# Nanobody side chains at the surface of a bacterial GST domain

The target is a bacterial GST N-terminal domain-containing protein.

Target sequence: MRLIGMLDSPYVRRVAISAKCLGVPLEHESVSVFRHFEQFQHINPVVKAPTLVLDDGNVLMDSTLIIDYLEALAAPGKSLMPADLGQRVRSLRLIGLALAACEKSVQIYYERNLRPTEIQHAPWVERVEGQLAAAYGMLEQELEKQPLGTDGNLDQAGITVAVAWSFTNLVVPDQVQGKAFPLISAFTAYAEGLEAFVSTPME

Starting nanobody, numbered sequentially along the chain: QVQLQESGGGLVQPGGSLRLSCAASGSLSDIVLMGWYRQAPGKQRELVAAILSNGTIIYADSVKGRFTISRDNAKNTVYLQMNSLKPEDTAVYYCTALKRKRYKHYWGQGTQVTVSS

Computed backbone of the complex, before any changes:
Amino acid sequence: MRLIGMLDSPYVRRVAISAKCLGVPLEHESVSVFRHFEQFQHINPVVKAPTLVLDDGNVLMDSTLIIDYLEALAAPGKSLMPADLGQRVRSLRLIGLALAACEKSVQIYYERNLRPTEIQHAPWVERVEGQLAAAYGMLEQELEKQPLGTDGNLDQAGITVAVAWSFTNLVVPDQVQGKAFPLISAFTAYAEGLEAFVSTPME
Amino acid sequence: QVQLQESGGGLVQPGGSLRLSCAASGSLSDIVLMGWYRQAPGKQRELVAAILSNGTIIYADSVKGRFTISRDNAKNTVYLQMNSLKPEDTAVYYCTALKRKRYKHYWGQGTQVTVSS
């Protein structure tokens, strides 16, 4: 199976890390939706990263849908999602907040870096910045109630939270600089030292 | 941009002690974590102990109560005091520093710790 996209995308990176944690082998091809548009279009005409090309030629996209497929391939006992329904609801809640933080980080980055200054929309950017702060604020509150484990066992919530935080620090560091998100920051620092993260850098 | 130099490894009997040191040099701005990971033959690299820039300390469960991490900010050095050493502590111990911008770990060359009778 071939994973298509750049690892500086949080969605591509979370798939790559999840596959390593699930023990599902992937071949990664670093293809940019911007710099390599025609190459990506030949693989997937929708030009959306991540794209997973299966050995039979089927094409999957959307990081959450790809991870659902990888979960089905994983050996018993390898799932990154809790079996207990209450813990699963919490895991889904954390993942949703982290993915929203990824989306808002991308929206701010695109507005600042891909739009001419004269057509940038300051009130819209301020709204998106508020949404990003709310997502991380709610994440921090959830970690105050129940921390993400630092015992070497990664789950999907841990992967997605750490990937999101690392991505926000990469593309819009001012949004989190000097902010009081110590639990997210501490967890991400821990996670980034684990083999699945070290071998999957945002490059 | 960050160079890390470990020292203090060696051969020790079970129940013994060692003190590891790691001196950091180069571009030291934006370091958010310094610490120790280890890798035994045929195993994946695992956390041993870390200290974050905000003072938070993390230990692996297998070393809690036996190992102590500390920091000398003036010398940009972290220390790992390892007491009550067991044969399962045998590994290469890597010093690491994590920079915020790309969340990139820089690694030392490693120092061998061998616990054997």
């Amino acid at each position: 199976m071939r994973l298509i996209g750049m690892l500086d995308s949080p969605y591509v990176r979370r798939v790559a890390i999840s596959a390593k944690c699930l023990g599902v082998p992937l071949e990664h091809e670093s293809v940019s939706v911007f710099r390599h548009f025609e190459q990506f279009q030949h693989i997937n005409p929708v030009v959306k990263a991540p794209t997973l090309v299966l050995d039979d030629g089927n094409v999957l996209m959307d990081s959450t849908l790809i991870i659902d497929y990888l979960e089905a391939l994983a050996a018993p006992g390898k799932s990154l999602m809790p079996a207990d329904l209450g813990q699963r609801v919490r895991s889904l809640r954390l993942i949703g907040l982290a993915l929203a933080a990824c989306e808002k980080s991308v929206q701010i980055y695109y507005e600042r870096n891909l739009r001419p200054t004269e057509i940038q929309h300051a009130p819209w950017v301020e709204r998106v910045e508020g949404q990003l702060a709310a997502a991380y604020g709610m994440l921090e509150q959830e970690l105050e109630k129940q921390p993400l484990g630092t015992d070497g066992n990664l789950d999907q919530a841990g992967i997605t939270v750490a990937v999101a935080w690392s991505f926000t620090n990469l593309v819009v560091p001012d949004q989190v600089q000097g902010k009081a998100f110590p639990l997210i920051s501490a967890f991400t620092a821990y996670a980034e030292g684990l083999e699945a993260f070290v071998s999957t850098p945002m490059e | 941009q960050v160079q890390l130099q470990e020292s203090g490894g060696g051969l020790v009997q079970p129940g013994g002690s060692l003190r590891l040191s790691c001196a950091a040099s180069g571009s030291l701005s934006d370091i958010v974590l310094m610490g120790w990971y280890r890798q035994a033959p045929g195993k994946q690299r695992e956390l041993v102990a870390a200290i974050l820039s905000n003072g938070t300390i993390i230990y692996a469960d297998s070393v809690k109560g036996r190992f102590t991490i500390s920091r000398d900010n003036a010398k940009n050095t972290v220390y790992l005091q390892m007491n009550s050493l067991k044969p399962e502590d045998t590994a290469v111990y890597y010093c690491t520093a994590l920079k915020r911008k790309r969340y990139k770990h820089y690694w030392g060359q490693g120092t061998q710790v061998t616990v054997s009778s």

All structures and shifts in binding described here come from computation, and none has been measured.

## CDR1 and CDR2

What happens when the binder takes L33M in CDR1 and S53D in CDR2?

Result: Predicted binding is greatly improved, and this candidate becomes the working design. Met33 rests against the target's Ala189, as leucine did, while neither serine nor aspartate at 53 holds a steady contact. Nearby, the binder's Leu52 gains contact with target Ser185, and its Ile58 with target Ala186. Flexible methionine may let the binder settle closer to this helix, but the two changes cannot be judged separately.

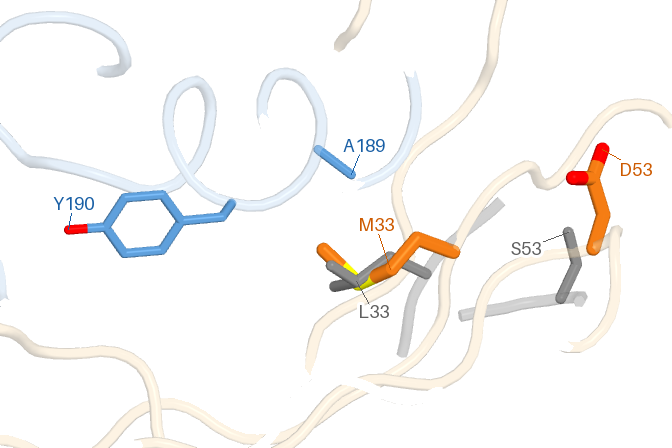
L33M and S53D near target Ala189 and Tyr190, with old side chains in gray, new ones in orange and target residues in blue. These views use one predicted model apiece and draw its polar contacts as dashes; the discussion ignores those that don't recur across predictions.

How does I58M in CDR2 fare?

Result: Predicted affinity rises, and Met58 is kept. Isoleucine lay against the target's Ala186, whereas methionine reaches Tyr190 as well. The longer, unbranched chain probably covers this nonpolar patch better, even though binder Leu52 loses its contact with target Ser185.

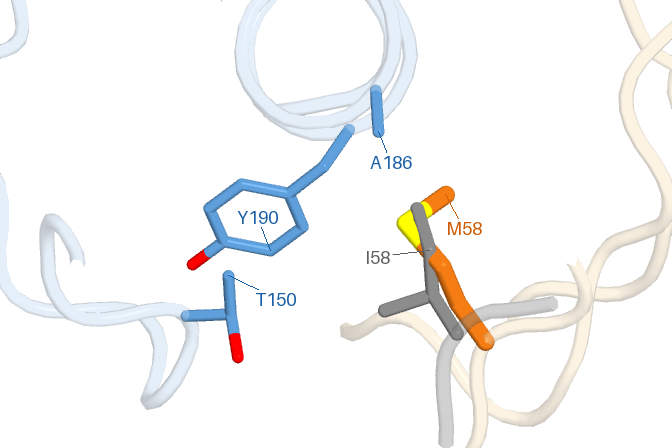
I58M with target Thr150, Ala186 and Tyr190.

And L52F, in the same loop?

Result: This candidate scores below the working design, so Leu52 stays. Leucine meets the target's Ala186, and the phenylalanine ring extends to Ala189, which binder Tyr103 now touches too. These added contacts do not explain the decline.

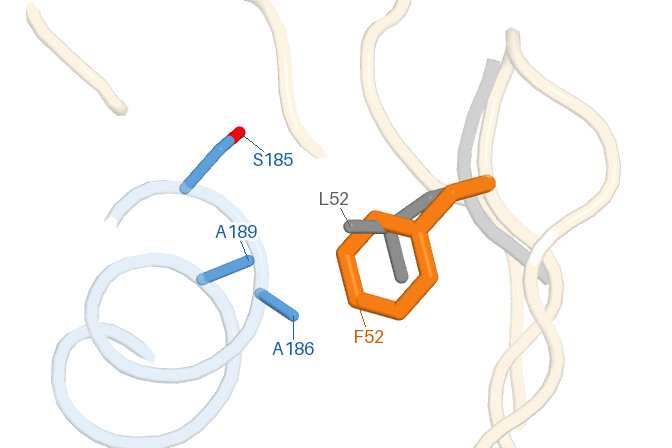
L52F beside target Ser185, Ala186 and Ala189.

## Along CDR3

What does L98S do near the start of CDR3?

Result: It is predicted to diminish binding sharply and is dropped. Leu98 covers the target's Ala189, while the small, polar serine finds no stable partner. Binder Tyr103 picks up a contact with that alanine, apparently a poor substitute for leucine's hydrophobic cover.

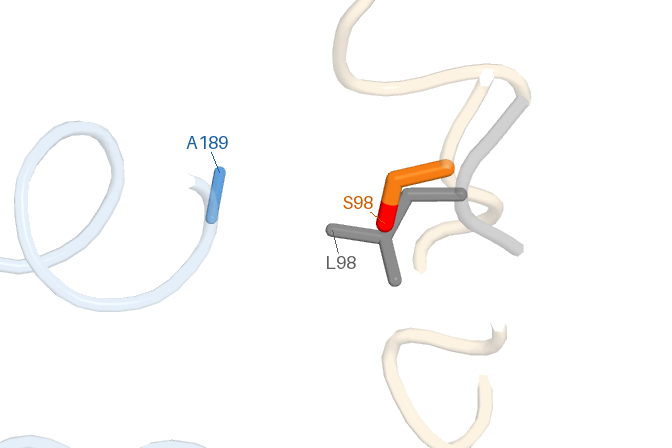
L98S next to target Ala189.

What about rewriting a stretch of CDR3 with R100S, K101R, R102P and Y103R?

Result: Predicted affinity falls steeply, and none of the changes is kept. The candidate cannot be placed reliably on the target, so only the old contacts are known. Binder residues 100 and 101 only grazed the target, but Arg102 met its Leu170 and hydrogen-bonded to its Met202 backbone. Tyr103 hydrogen-bonded to target Trp165 and lay among Ser166, Asn169, Thr188 and Glu192. Losing that ring could be costly, as could stiffening the loop with proline.

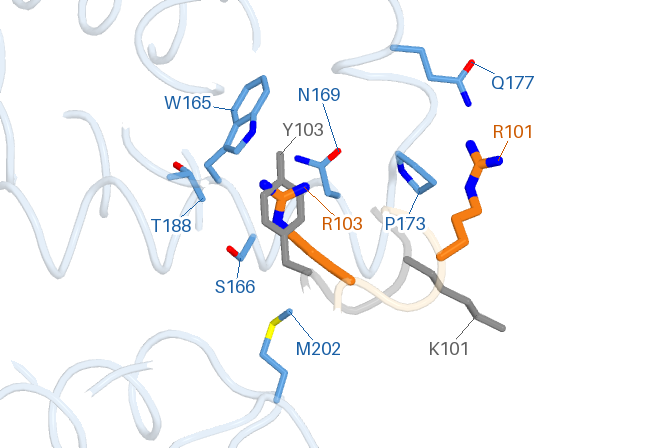
Y103R and K101R, overlaid on the earlier design's pose, with target residues including Trp165, Asn169 and Met202.

## The CDR2 edge and the loop facing Asn169

Does T56R in CDR2 make a difference?

Result: Predicted binding is essentially unchanged, so Thr56 remains. Threonine brushes the target's Ala186. Arginine also reaches toward Pro182 and Leu183, but all these contacts are faint, which may be why its length brings no benefit here.

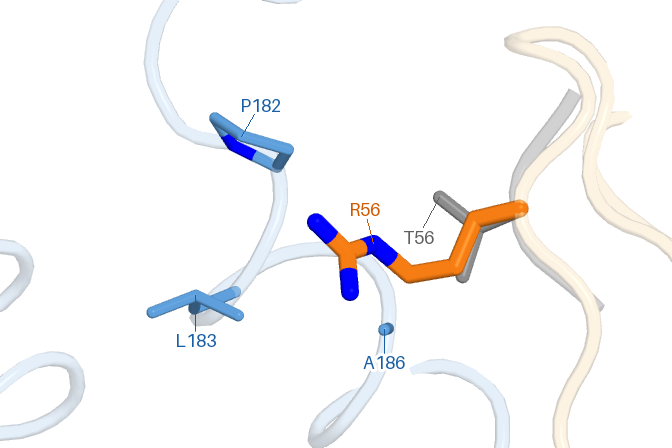
T56R near target Pro182, Leu183 and Ala186.

How does N54D in CDR2 combine with R100S, K101R and R102G in CDR3?

Result: The set is predicted to boost binding, and all four changes enter the working design. Gly102 gives up arginine's contacts with target Leu170 and Met202 and forms a backbone-to-backbone hydrogen bond with target Asn169. Binder residues 54, 100 and 101 still make only light contact.

Elsewhere, binder Asp53 forms a salt bridge with target Lys179. Tyr103 shifts toward the target's Ser185 and Ala189 and away from Glu192, while Met58 leaves target Ala186. Glycine's backbone freedom may allow this reseating, though no change is isolated.

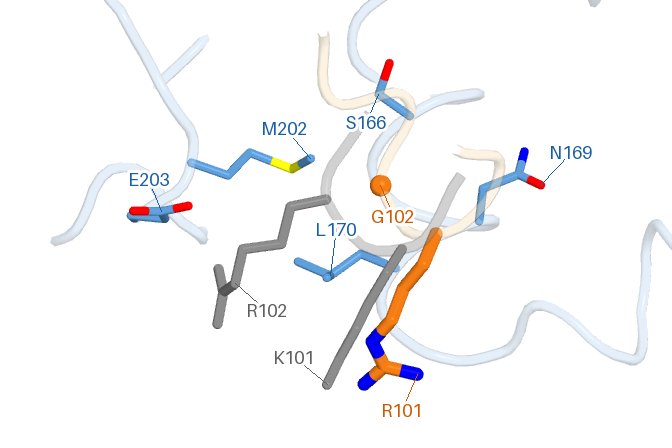
R102G and K101R with target residues including Asn169, Leu170 and Met202.

What if I57A in CDR2 accompanies S100R, R101K and G102R, which restore the original CDR3?

Result: Predicted binding is heavily reduced, and the candidate is set aside. Binder Arg100 hydrogen-bonds to target Asn169, and Arg102 returns to the target's Leu170 and Met202. However, the backbone bond from position 102 to Asn169 disappears, along with Asp53's salt bridge and Tyr103's hydrogen bond to target Ser185. The glycine arrangement seems preferable. Position 57 has no steady target contact in either form, but shrinking it could still unsettle CDR2.

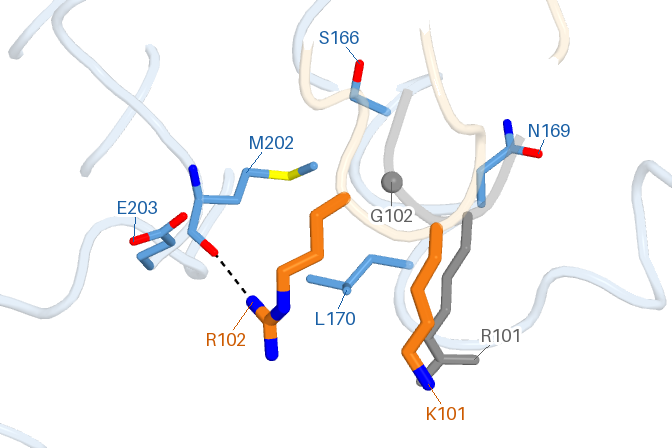
G102R and R101K with target residues including Asn169, Leu170 and Met202.

## Position 103 and its neighbours

How do Y103G and H105F in CDR3 compare with the working design?

Result: They score far below it and are discarded, with no dependable binding position predicted. In the working design, Tyr103 hydrogen-bonds to the target's Trp165 and Ser185, its ring lodged between target helices. His105 bonds to the backbone of target Ala189 and Gly193. Glycine removes the tyrosine's whole side chain, and phenylalanine lacks histidine's hydrogen-bonding nitrogens, so either could be responsible.

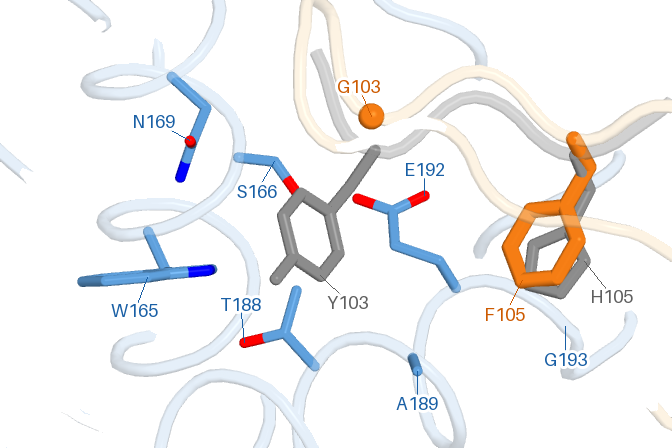
Y103G and H105F with target residues including Trp165, Ala189 and Gly193.

What comes of the CDR3 trio L98F, Y103Q and H105F?

Result: Predicted affinity drops a long way, and the working design stands. The candidate's placement is too uncertain to read contacts from. Glutamine can form hydrogen bonds but lacks tyrosine's broad, flat face. Phe105 again cannot make histidine's bonds, and Phe98 puts a bulkier group where leucine met target Ala189.

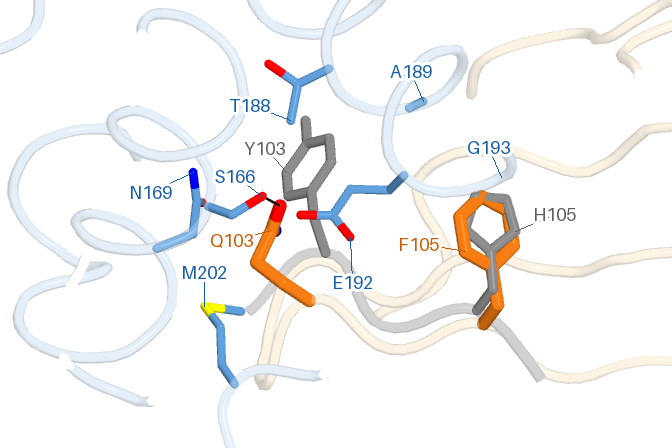
Y103Q and H105F with target residues including Asn169, Ala189 and Gly193.

Where does D54Y in CDR2, with S100L and Y103R in CDR3, lead?

Result: Predicted binding is again much reduced, so these changes are left behind. No convincing complex emerges. Binder Asp54 only skimmed target Lys179 and Pro182, and Ser100 was similarly loose against target Asn169. That makes Y103R the likeliest cause, since it puts a flexible, charged chain in a mostly uncharged site.

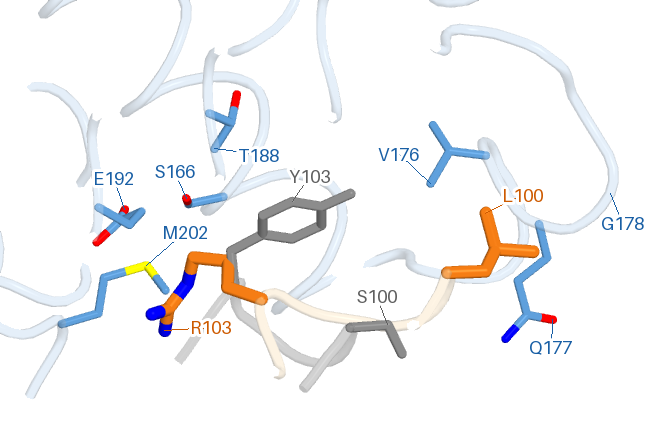
Y103R and S100L with target residues including Ser166, Thr188 and Glu192.

What is the effect of L52F in CDR2 with G102L and Y103E in CDR3?

Result: This candidate scores well below the working design and is not adopted. Its position on the target is unresolved. Leucine restricts the backbone where Gly102 bonded to target Asn169, and glutamate brings negative charge into the space tyrosine filled. Either might disrupt the loop, and the share due to Phe52 is unknown.

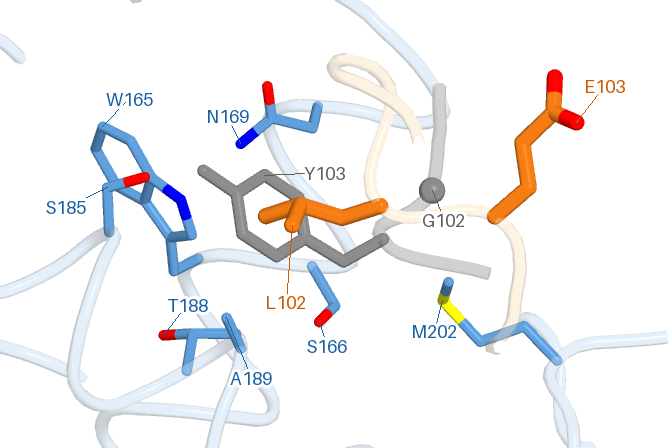
Y103E and G102L with target residues including Trp165, Asn169 and Ser185.

## CDR2 and CDR3 across the helical face

What happens when L52F and T56R in CDR2 join S100N in CDR3?

Result: Predicted binding is improved, and the trio is carried forward. Phe52 spans the target's Ala186 and Ala189. Arg56 lies along target Pro182 and hydrogen-bonds to its backbone, where threonine had no steady contact. Asn100 turns serine's glancing approach to target Asn169 into a hydrogen bond. Binder Met58 regains target Ala186, while Met33 loses target Ala189 and Asp53 loses its salt bridge.

In an earlier working design, L52F alone lowered predicted binding and T56R alone was neutral. The gain may come from Asn100, from the combination or from the remodelled CDR3.

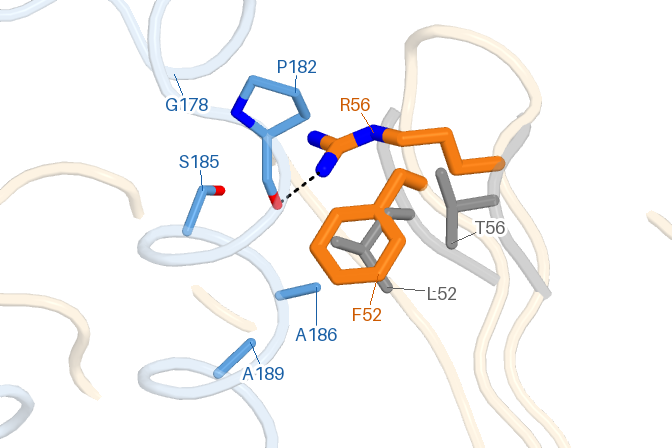
L52F and T56R with target residues including Pro182, Ala186 and Ala189.

How does the binder respond to F52Y in CDR2 and Y103N in CDR3?

Result: The pair is predicted to diminish binding greatly and is not retained. The modelled complex is unreliable. Tyr52 adds a hydroxyl to a ring that faced the target's nonpolar Ala186 and Ala189. Asn103 is probably too short to link target Trp165 and Ser185 as tyrosine did.

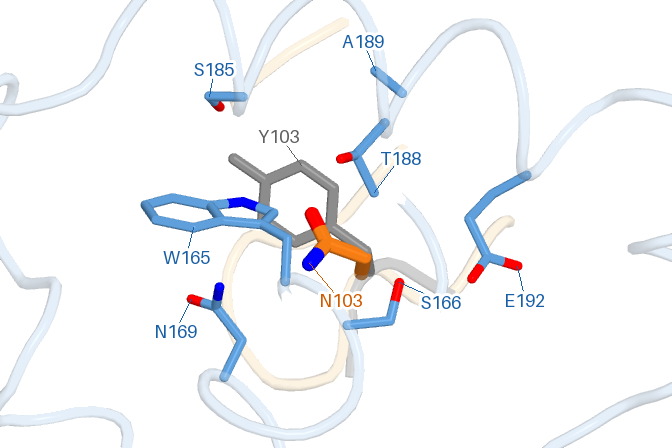
Y103N with target residues including Trp165, Ser185 and Thr188.

And F52I in CDR2 with Y103Q and H105N in CDR3?

Result: Predicted affinity falls substantially, leaving the working design as it is. No trustworthy orientation is found. All three changes remove rings that lay against the target, from Phe52 at its Ala186 to His105 at its Glu192 and Gly193. The amides keep some hydrogen-bonding ability, but probably cannot reproduce the rings' shape.

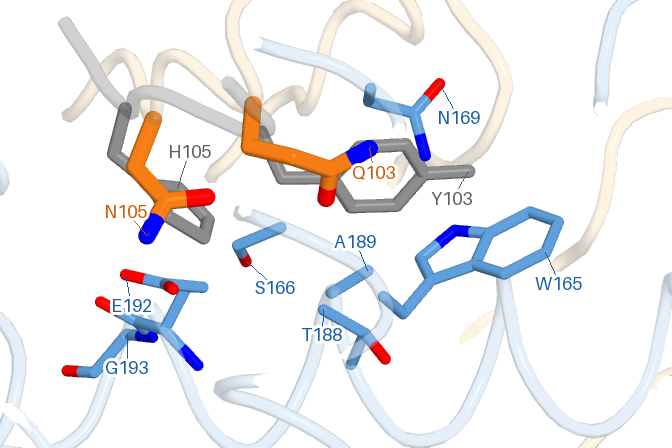
Y103Q and H105N with target residues including Trp165, Glu192 and Gly193.

What do R56K in CDR2 and G102R in CDR3 do together?

Result: They score far below the working design, so Arg56 and Gly102 stay. Lys56 keeps the positive charge but loses the hydrogen bond to target Pro182, merely grazing that area. Arg102 takes over target Leu170 from binder Arg101 and forfeits the backbone bond to target Asn169.

Binder Asn100 also loses its bond to Asn169, and framework Tyr37 its bond to target Ala189. New contacts from Met33 to target Ala189 and from Met58 to target Thr150 apparently cannot offset these lost hydrogen bonds.

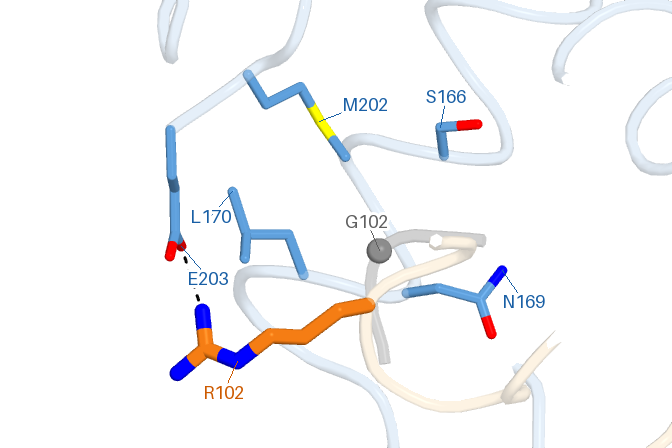
G102R with target residues including Asn169, Leu170 and Met202.

How does F52L in CDR2 fare alongside N100R and Y103R in CDR3?

Result: Predicted binding is severely reduced, and the candidate is dropped. It has no well-defined placement, leaving the fate of binder Asn100's bond to target Asn169 unknown. Leu52 and Arg100 both appeared in earlier designs that did dock, so suspicion falls mainly on replacing Tyr103.

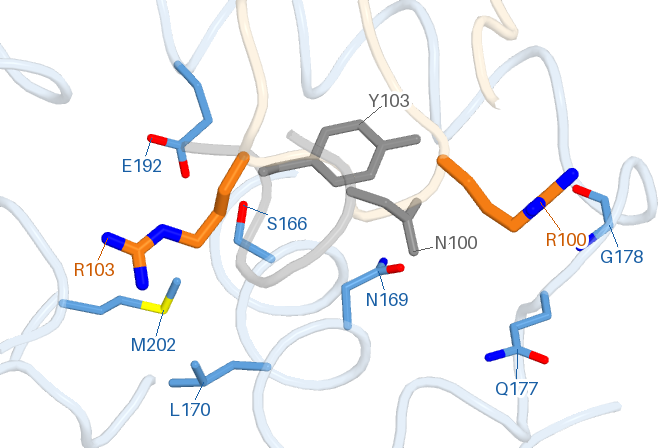
Y103R and N100R with target residues including Ser166, Asn169 and Glu192.

What does H105Y in CDR3 do by itself?

Result: Predicted affinity falls sharply, and His105 is retained. This single change is enough to leave the complex uncertain. Histidine sat against target Glu192 and Gly193 while bonding to the backbone of Ala189 and Gly193. Tyrosine is longer, with its polar group at the far tip, so it probably cannot make the same close approach.

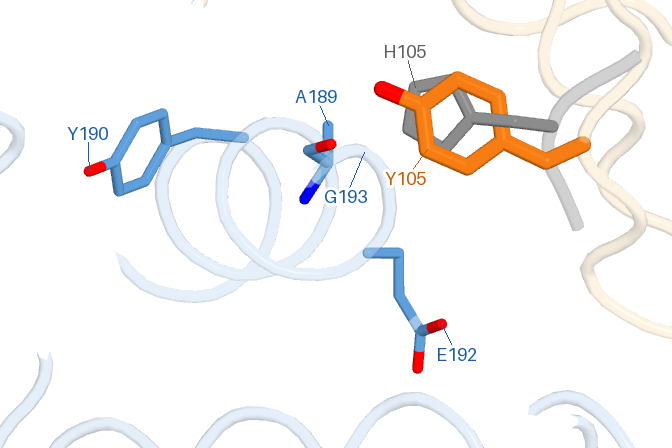
H105Y, overlaid on the earlier design's pose, with target Ala189, Tyr190, Glu192 and Gly193.

## The whole interface

The best design carries L33M, L52F, S53D, N54D, T56R, I58M, R100N, K101R and R102G. Its predicted binding is far above that of the starting nanobody, and its interface is modelled with confidence.

Final sequence: QVQLQESGGGLVQPGGSLRLSCAASGSLSDIVMMGWYRQAPGKQRELVAAIFDDGRIMYADSVKGRFTISRDNAKNTVYLQMNSLKPEDTAVYYCTALKNRGYKHYWGQGTQVTVSS

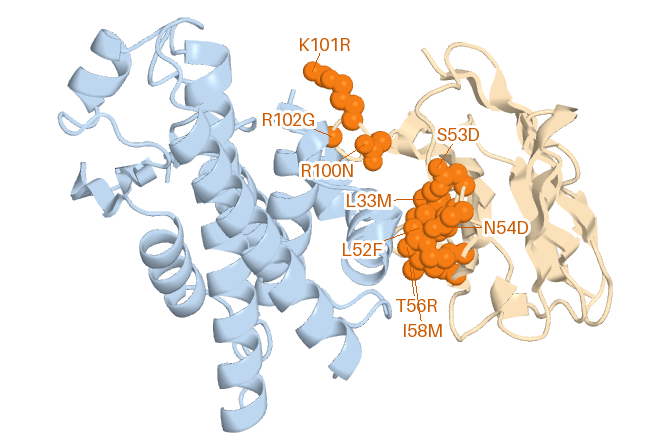
The final complex, with the target in pale blue, the binder in pale orange and side chains that differ from the start as orange spheres.

## What this target wants from a binder

The predictions favor nonpolar cover over the target's Ala186, Ala189 and Tyr190. The binder supplies it through Leu98, Met58 and framework Leu47, with Phe52 favored only in combination with other changes. Framework Tyr37 bonds to the backbone of this helix, and Trp107 covers target Gly193 and Val198. Met33 and Asp53 arrived together with a large predicted gain, although neither holds a steady contact in the final model.

In CDR3, the predictions favor tyrosine at 103, with its ring between helices and hydrogen bonds to target Trp165 and Ser185. Every candidate replacing it loses a reliable placement, though each carries other changes too. Position 105 suits compact, hydrogen-bonding histidine. The best combination also has Gly102 and Asn100 bonding to target Asn169, Arg101 against target Leu170, and CDR2's Arg56 reaching the backbone of target Pro182.

The predictions argue against a small polar residue at binder position 98, a larger ring at 105 and any of the tested replacements for Tyr103. With less certainty, they also disfavor a bulky side chain at 102 and lysine in place of Arg56.